# Nanobody mutants against an extradiol ring-cleavage dioxygenase domain

The target is an extradiol ring-cleavage dioxygenase class III enzyme subunit B domain-containing protein from Alphaproteobacteria.

Target sequence: MHIGAGRVLAPLRDEGVVIVTSGMSFHNMRGYGDARFTEPSEHFDHWLSESVALEPAARDERLRAWESAPGARQSHPREEHLIPLFIAAGAADGPGEQIYRETVMKTVISGFAFA

Starting nanobody, numbered sequentially along the chain: QVQLQESGGGLVQAGGSLRLSCAASGTDIRIDDLGWYRQAPGKERELVAGIISGSRPLYADSVKGRFTISRDNAKNTVYLQMNSLKPEDTAVYYCAVEVRDKYNPREKELYWGQGTQVTVSS

The two are predicted to dock like this:
């Protein structure tokens, strides 16, 4: 029986558990393997990496405006693959960190974790 | 230095099946990312199935449940099983693989096959 997500997550963070999101900086099936998406993917990755490192209140405000970020819709035509990142960022007390970054099929893809 | 040999395309009636193969050859190949793309007349090339960063396979919405991508690492071969084919699947299909440089594994190079025609008649 699972208790509320917030109650389960809070004790794990207090024990040094890191929240790793399944959300990634790029998820566009039309962009993989297409050099036209390289620069947009780099721009959005940079913006997102800066955004997750902000203090929680500032981070929440910036992430709400993600759609206007450079390369945003080229990297995420729909927001559904960003939702796990938004949930993790909203639940975390500490800054986010890029835990990997790699070029995959000519696009930059990175993942994040929160303390 | 890496060459891709595609096979398995052809003409098939709607509802039928085809299995595409893509054999990679070359010295000391380390395939990292791979995918099958297609390009229909008048349309841009699109990824229909991929295995990216060792993750679970990814599929375009239009082929989910009908197409299956797989690989045989011992043979450096990538497959696309295409079931319940529709006329809308008619396209040239391309295999693409990313191979890591043996001496600088942070470097990757993307290779493309020459394409194989798949035609689905009604």
């Amino acid at each position: 029986m699972h208790i509320g997500a917030g109650r389960v997550l809070a004790p794990l963070r207090d024990e040094g558990v890191v929240i790793v999101t399944s959300g990634m900086s790029f998820h566009n099936m039309r962009g993989y393997g297409d050099a036209r998406f390289t620069e947009p993917s780099e721009h959005f990755d940079h913006w997102l990496s800066e955004s997750v490192a902000l203090e929680p209140a500032a981070r929440d405000e910036r992430l709400r405006a993600w759609e206007s970020a450079p390369g945003a819709r080229q990297s995420h035509p729909r927001e559904e693959h960003l939702i796990p990142l938004f949930i993790a960022a909203g639940a975390a007390d500490g800054p986010g960190e890029q835990i990997y970054r790699e070029t995959v099929m000519k696009t930059v893809i990175s993942g994040f974790a929160f303390a | 230095q890496v060459q891709l040999q595609e096979s398995g395309g052809g003409l098939v009636q709607a509802g039928g099946s085809l299995r595409l193969s893509c054999a990679a050859s070359g010295t000391d190949i380390r395939i990292d990312d791979l995918g099958w793309y297609r390009q229909a007349p008048g349309k841009e090339r699109e990824l229909v199935a991929g295995i990216i960063s060792g993750s679970r396979p990814l599929y375009a919405d239009s082929v989910k449940g009908r197409f299956t991508i797989s690989r045989d690492n011992a043979k450096n071969t990538v497959y696309l099983q295409m079931n319940s084919l529709k006329p809308e699947d008619t396209a040239v299909y391309y295999c693409a693989v990313e191979v890591r440089d043996k001496y600088n594994p942070r470097e990757k190079e993307l290779y493309w096959g020459q394409g194989t025609q798949v035609t689905v008649s009604s």

All structures and binding effects described here come from computation, and none has been measured.

## E98L

This CDR3 change brings a large predicted loss. The binder's Glu98 lies against target Val104 and Met105 and hydrogen-bonds to the Met105 backbone. Leucine's side chain cannot make that bond, which may be why the mutant finds no reliable binding mode.

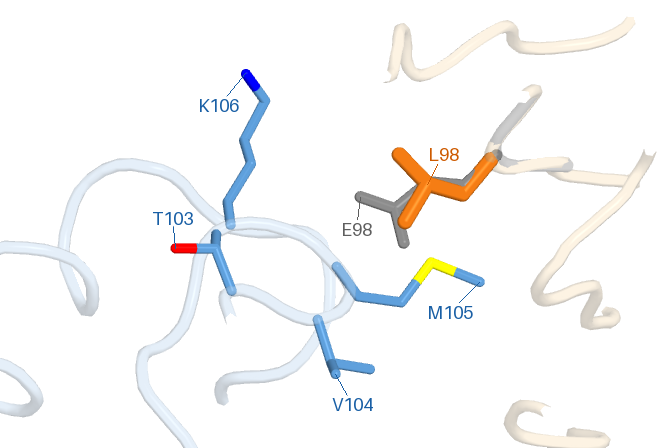
E98L overlaid on the parent's pose by target Val104 and Met105, with the old side chain gray, the new one orange and target residues blue. Only one of the repeated predictions is pictured each time, with dashes for its possible hydrogen bonds; the text goes by what most predictions agree on, which may be fewer bonds.

## L58R

With L58R in CDR2, the modelled interface deteriorates sharply. Leu58 only grazes target His27 and Met29, yet arginine leaves the complex without a convincing pose. A long, charged side chain may be hard to accommodate here.

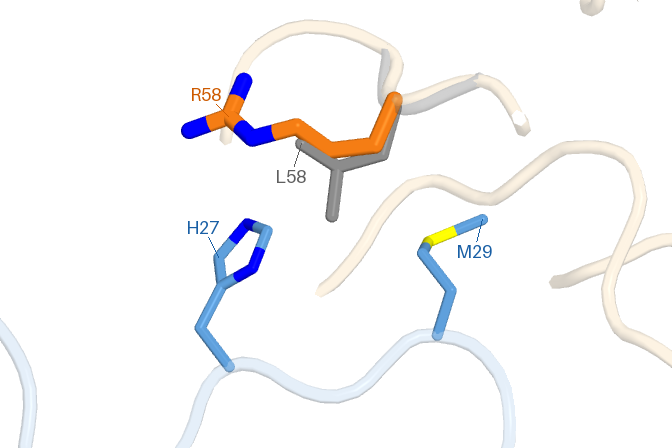
L58R overlaid on the parent's pose, with target His27 and Met29.

## E107G

E107G is expected to leave affinity essentially unchanged. Neither glutamate nor glycine at this CDR3 position keeps a stable contact with the target, and the change is not retained.

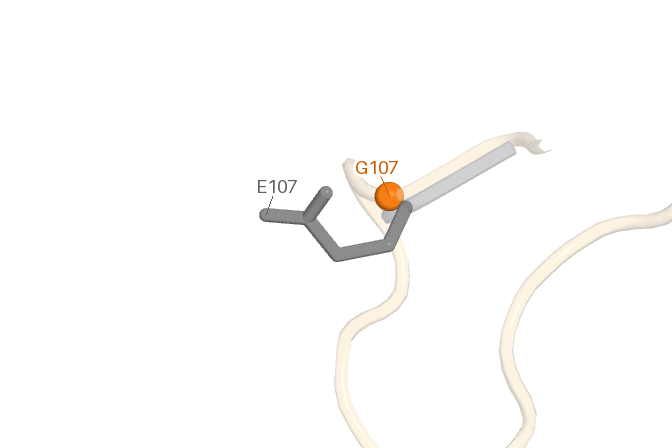
E107G, with no target residue near enough to show.

## E98D

Shortening Glu98 to aspartate gives a predicted gain. Asp98 gives up the contact with target Val104 but still rests on Met105 and hydrogen-bonds to its backbone, while the binder's framework Tyr37 now reaches Met105 too. The shorter carboxylate may let that residue settle more snugly. This mutant becomes the parent sequence.

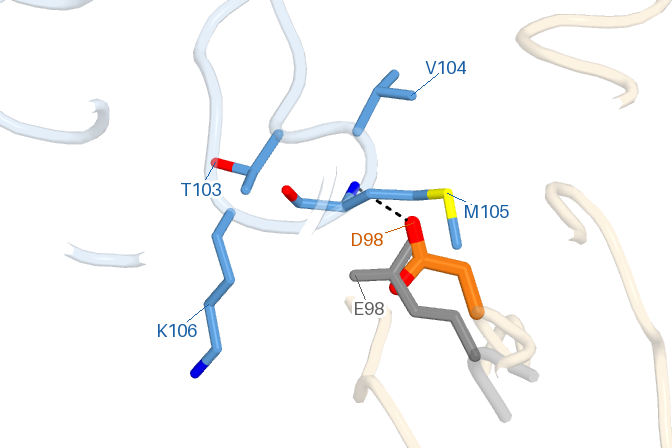
E98D beside target Thr103, Val104, Met105 and Lys106.

## D33K + I52T + L58W

By the model, this mutant is far less likely to bind. In the parent, CDR1 Asp33 lies against target Val104 and Met105, near the like-charged Glu102, while CDR2 Ile52 and Leu58 meet target Tyr32 and Met29, respectively. Lysine might seem a better neighbour for Glu102, but no dependable pose emerges, and the three changes cannot be judged separately.

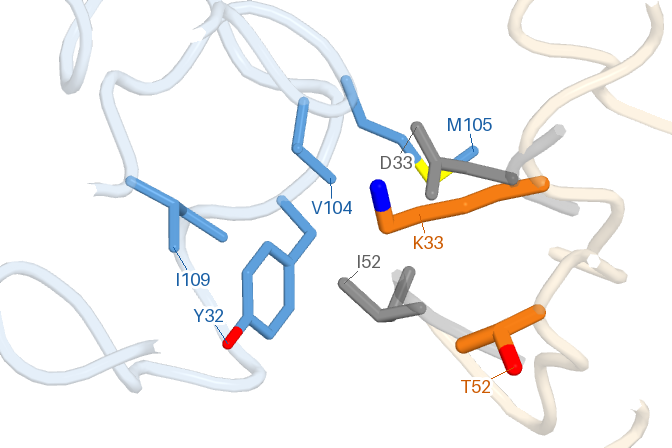
D33K and I52T overlaid on the parent's pose, with target Tyr32, Val104, Met105 and Ile109.

## D33E + L58F + R100P

The combination is expected to reduce affinity. The binder shifts, so that Glu33 leaves target Val104 and Met105 and merely brushes His27, Met29 and His81. Phe58 keeps target Met29 and adds Arg30. In CDR3, Pro100 only skims target His81 and cannot replace the salt bridge from Arg100 to target Glu102. Any of these could contribute.

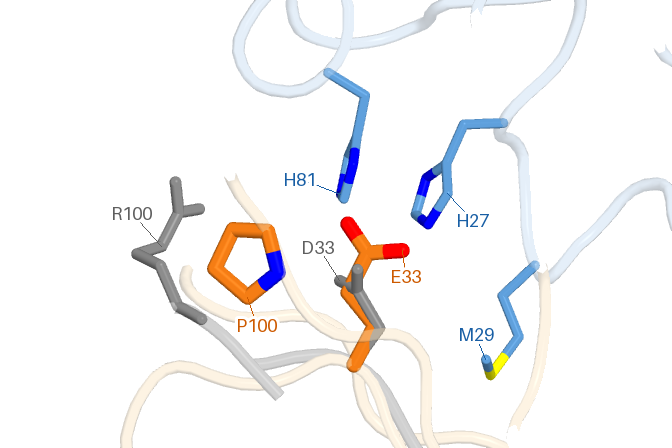
D33E and R100P, with the parent overlaid on the new pose near target His27, Met29 and His81.

## D98M

A large predicted loss follows D98M. Methionine cannot reproduce the carboxylate's hydrogen bond to the backbone of target Met105, and no credible pose remains. Taken with leucine, this suggests that position 98 needs a good hydrogen-bond acceptor, despite its hydrophobic neighbour.

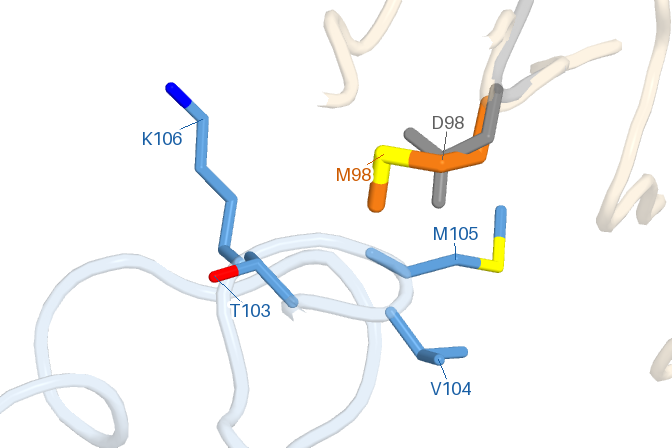
D98M overlaid on the parent's pose, along target Thr103 to Lys106.

## L110V

L110V makes no appreciable difference to predicted binding. At this CDR3 position, valine sits against target Met105 and Lys106 just as leucine does, so a smaller aliphatic group seems sufficient. The parent keeps Leu110.

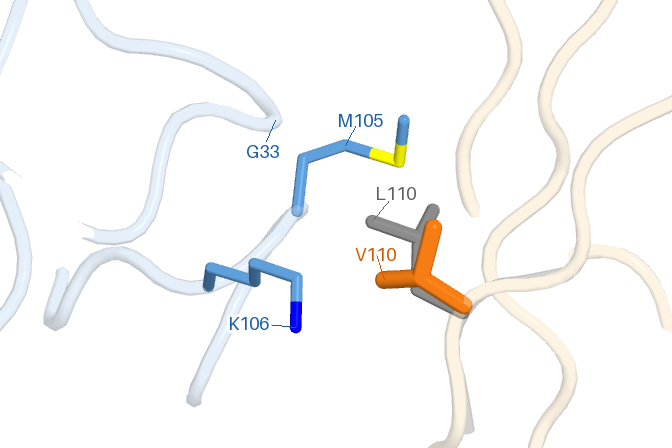
L110V with target Gly33, Met105 and Lys106.

## D33W

The modelled interface deteriorates badly with D33W. Tryptophan removes a negative charge near target Glu102, but the mutant cannot be placed with confidence. The space Asp33 occupies against target Val104 and Met105 is probably too tight for an indole ring.

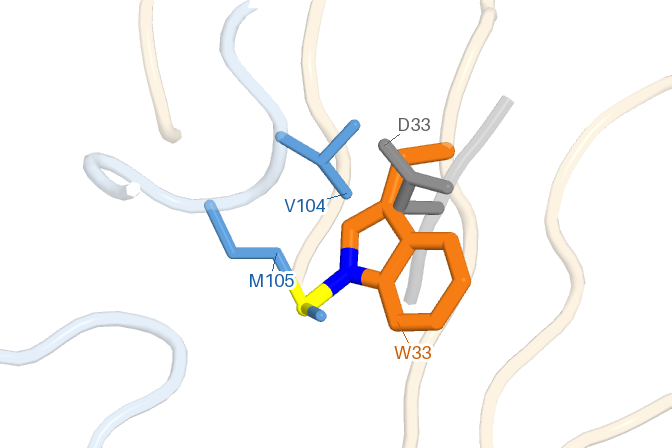
D33W next to target Val104 and Met105.

## R106Y

By the model, R106Y is about as likely to bind as the parent. CDR3 Arg106 has no lasting target contact, and tyrosine only brushes target Arg101, Glu102 and Thr103. A hydrogen bond appears between the binder's Ser53 and target Glu102 without evident benefit, and the change is dropped.

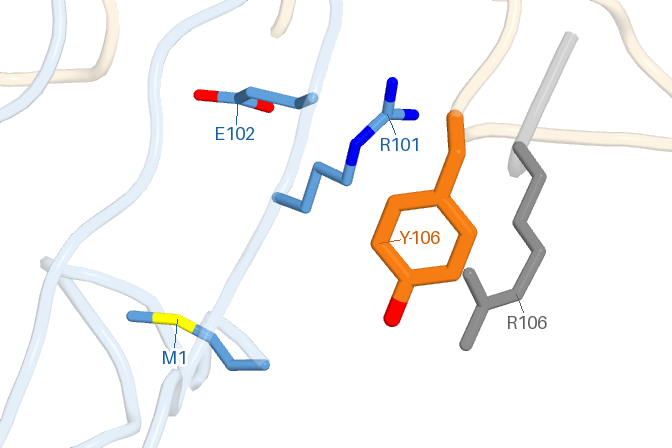
R106Y, with the parent overlaid on the new pose near target Met1, Arg101 and Glu102.

## L34V + R56M + P57L

With these three changes, the modelled interface improves. In CDR2, Arg56 has no steady partner, whereas Met56 packs against target Met24. Leu57, like the proline before it, makes no regular contact, and CDR1 Val34 grazes target Met105 as leucine did. The binder's Leu110 also gains target Gly33. The methionine pairing is a plausible source of the gain, though it is not tested alone. All three changes enter the parent sequence.

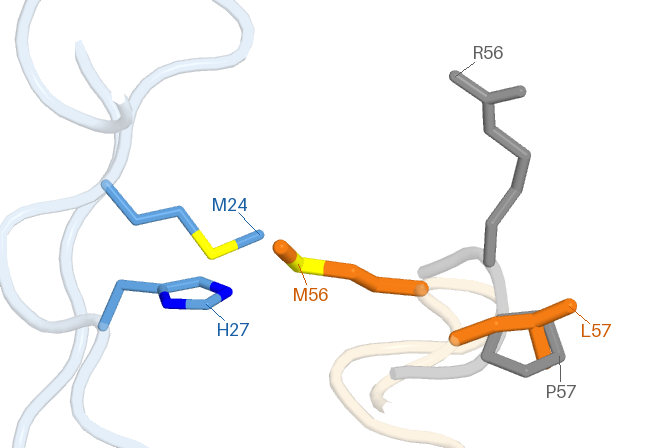
R56M and P57L, with the parent overlaid on the new pose by target Met24 and His27.

## S53L

S53L is expected to enhance affinity. Serine at this CDR2 position hardly reaches target Val104, while leucine lies across Tyr100, Glu102 and Val104 on the target's strands. Covering this partly hydrophobic surface probably accounts for the gain, and Leu53 is carried forward.

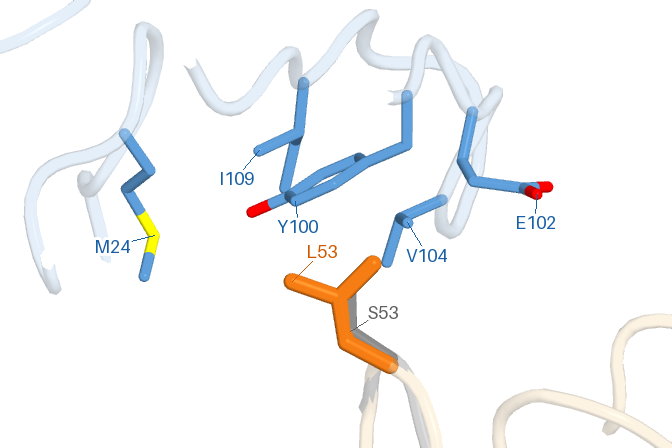
S53L among target Met24, Tyr100, Glu102, Val104 and Ile109.

## L58F

On its own, L58F gives a predicted loss. Leu58 by now nestles among target His27, Met29 and Tyr32, and phenylalanine keeps only the latter two. The binder's Ile52 also loses target Tyr32, while framework Glu44 moves away from the like-charged target Asp34. The ring seems to fit less well than leucine and to disturb nearby packing.

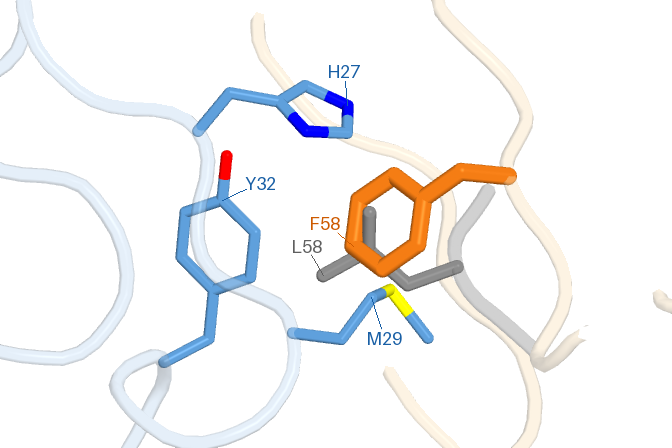
L58F beside target His27, Met29 and Tyr32.

## V34M + L58R + R100H

This mutant is less likely to bind, by the model. Met34, like valine, only grazes target Met105. Arg58 finds a place this time, hydrogen-bonding to target His27 and packing against His27 and Met29, but it loses Tyr32. His100 forfeits the salt bridge to target Glu102. The new hydrogen bond apparently does not offset the losses, whose individual costs are unknown.

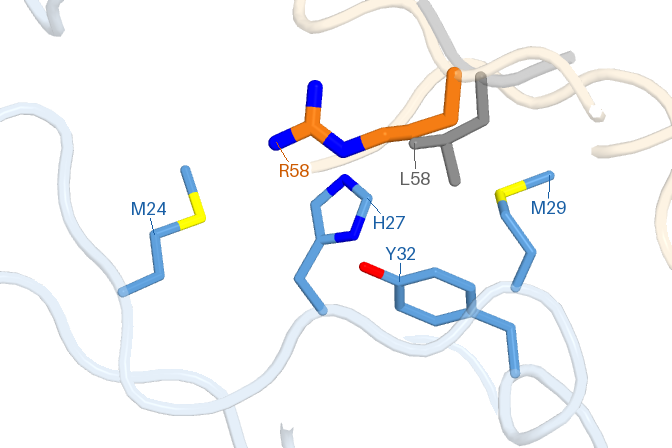
L58R with target Met24, His27, Met29 and Tyr32.

## G35E

G35E is expected to reduce affinity severely. Gly35 in CDR1 makes only glancing contact with target Met105, and glutamate there yields no trustworthy pose. The likely reason is that glycine leaves room for the methionine, and a charged side chain crowds it.

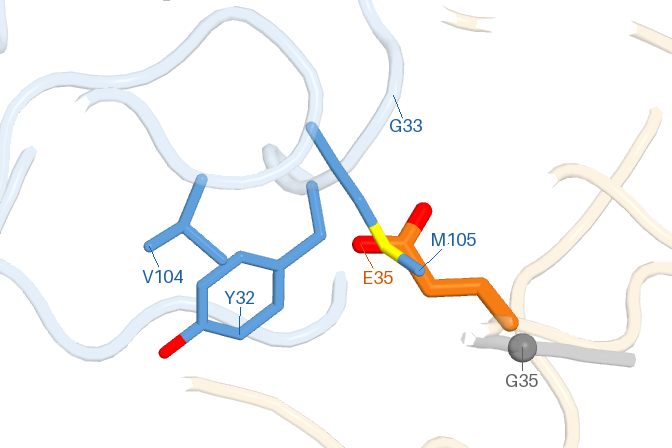
G35E overlaid on the parent's pose, with target Tyr32, Gly33, Val104 and Met105.

## D98H + R100L + L110I

The predicted loss from these CDR3 changes is large. His98 still touches target Met105 but lacks the backbone hydrogen bond, Leu100 gives up the salt bridge to target Glu102, and Ile110 leaves target Gly33 and Met105, just brushing Lys106. Elsewhere, binder Ile52 loses target Tyr32, Leu58 loses His27, and Lys108 loses its bridge to Glu102. The damage is widespread and cannot be assigned to one change.

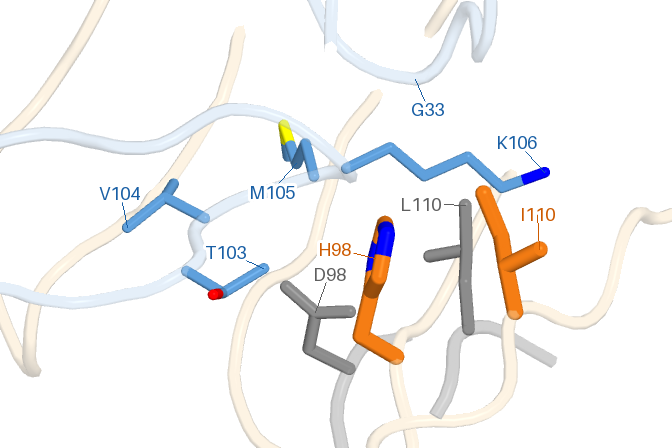
D98H and L110I near target Gly33 and Thr103 to Lys106.

## K108I

With K108I, the model finds binding much less likely. CDR3 Lys108 forms a salt bridge with target Glu102, lies against Thr103 and hydrogen-bonds to its backbone. Isoleucine has neither the charge nor the reach, which probably explains why no well-defined complex forms.

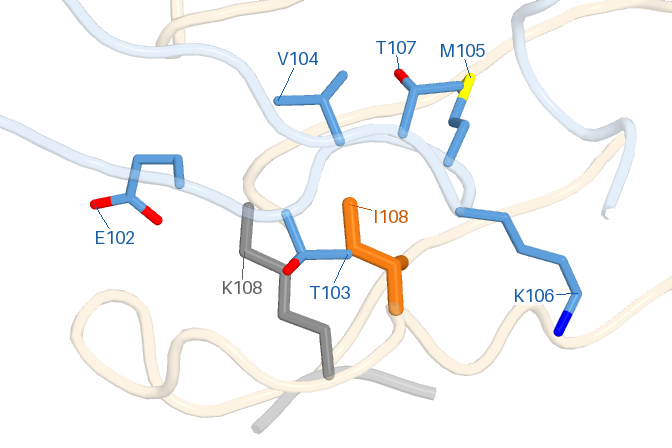
K108I overlaid on the parent's pose, along target Glu102 to Thr107.

## What this target wants from a binder

The best design carries L34V + S53L + R56M + P57L + E98D. It has a confidently modelled interface and a large predicted gain over the start.

Final sequence: QVQLQESGGGLVQAGGSLRLSCAASGTDIRIDDVGWYRQAPGKERELVAGIILGSMLLYADSVKGRFTISRDNAKNTVYLQMNSLKPEDTAVYYCAVDVRDKYNPREKELYWGQGTQVTVSS

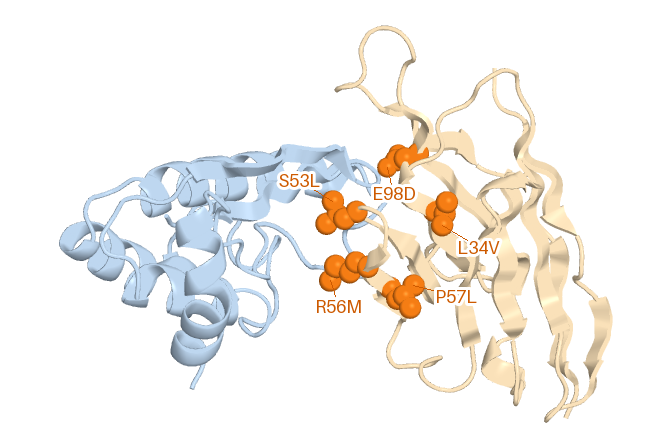
The final complex, with the target pale blue, the binder pale orange and side chains that differ from the start as orange spheres.

The predictions favor polar anchors in CDR3 along the target segment from Glu102 to Met105. Position 98 prefers a carboxylate, aspartate over glutamate, to hydrogen-bond to the Met105 backbone. Lys108 and Arg100 supply positive charge for target Glu102, although Arg100 is only ever replaced alongside other changes.

Around these anchors, the model favors medium-sized hydrophobic side chains: Leu53 on target Tyr100 and Val104, Ile52 on Tyr32 and Val104, Leu58 among His27, Met29 and Tyr32, and probably Met56 on Met24. Leucine or valine serves at binder position 110, against target Met105 and Lys106. The framework also takes part, with Tyr37 and Leu47 on target Tyr32 and Glu44 paired with target Arg36, but these residues are never varied.

The changes to avoid, by these predictions, are hydrophobic replacements at binder positions 98 and 108, bulk at 33, a large charged residue in place of Gly35, and aromatic rings or arginine at 58. The changes tried at binder positions 106 and 107 have little predicted effect.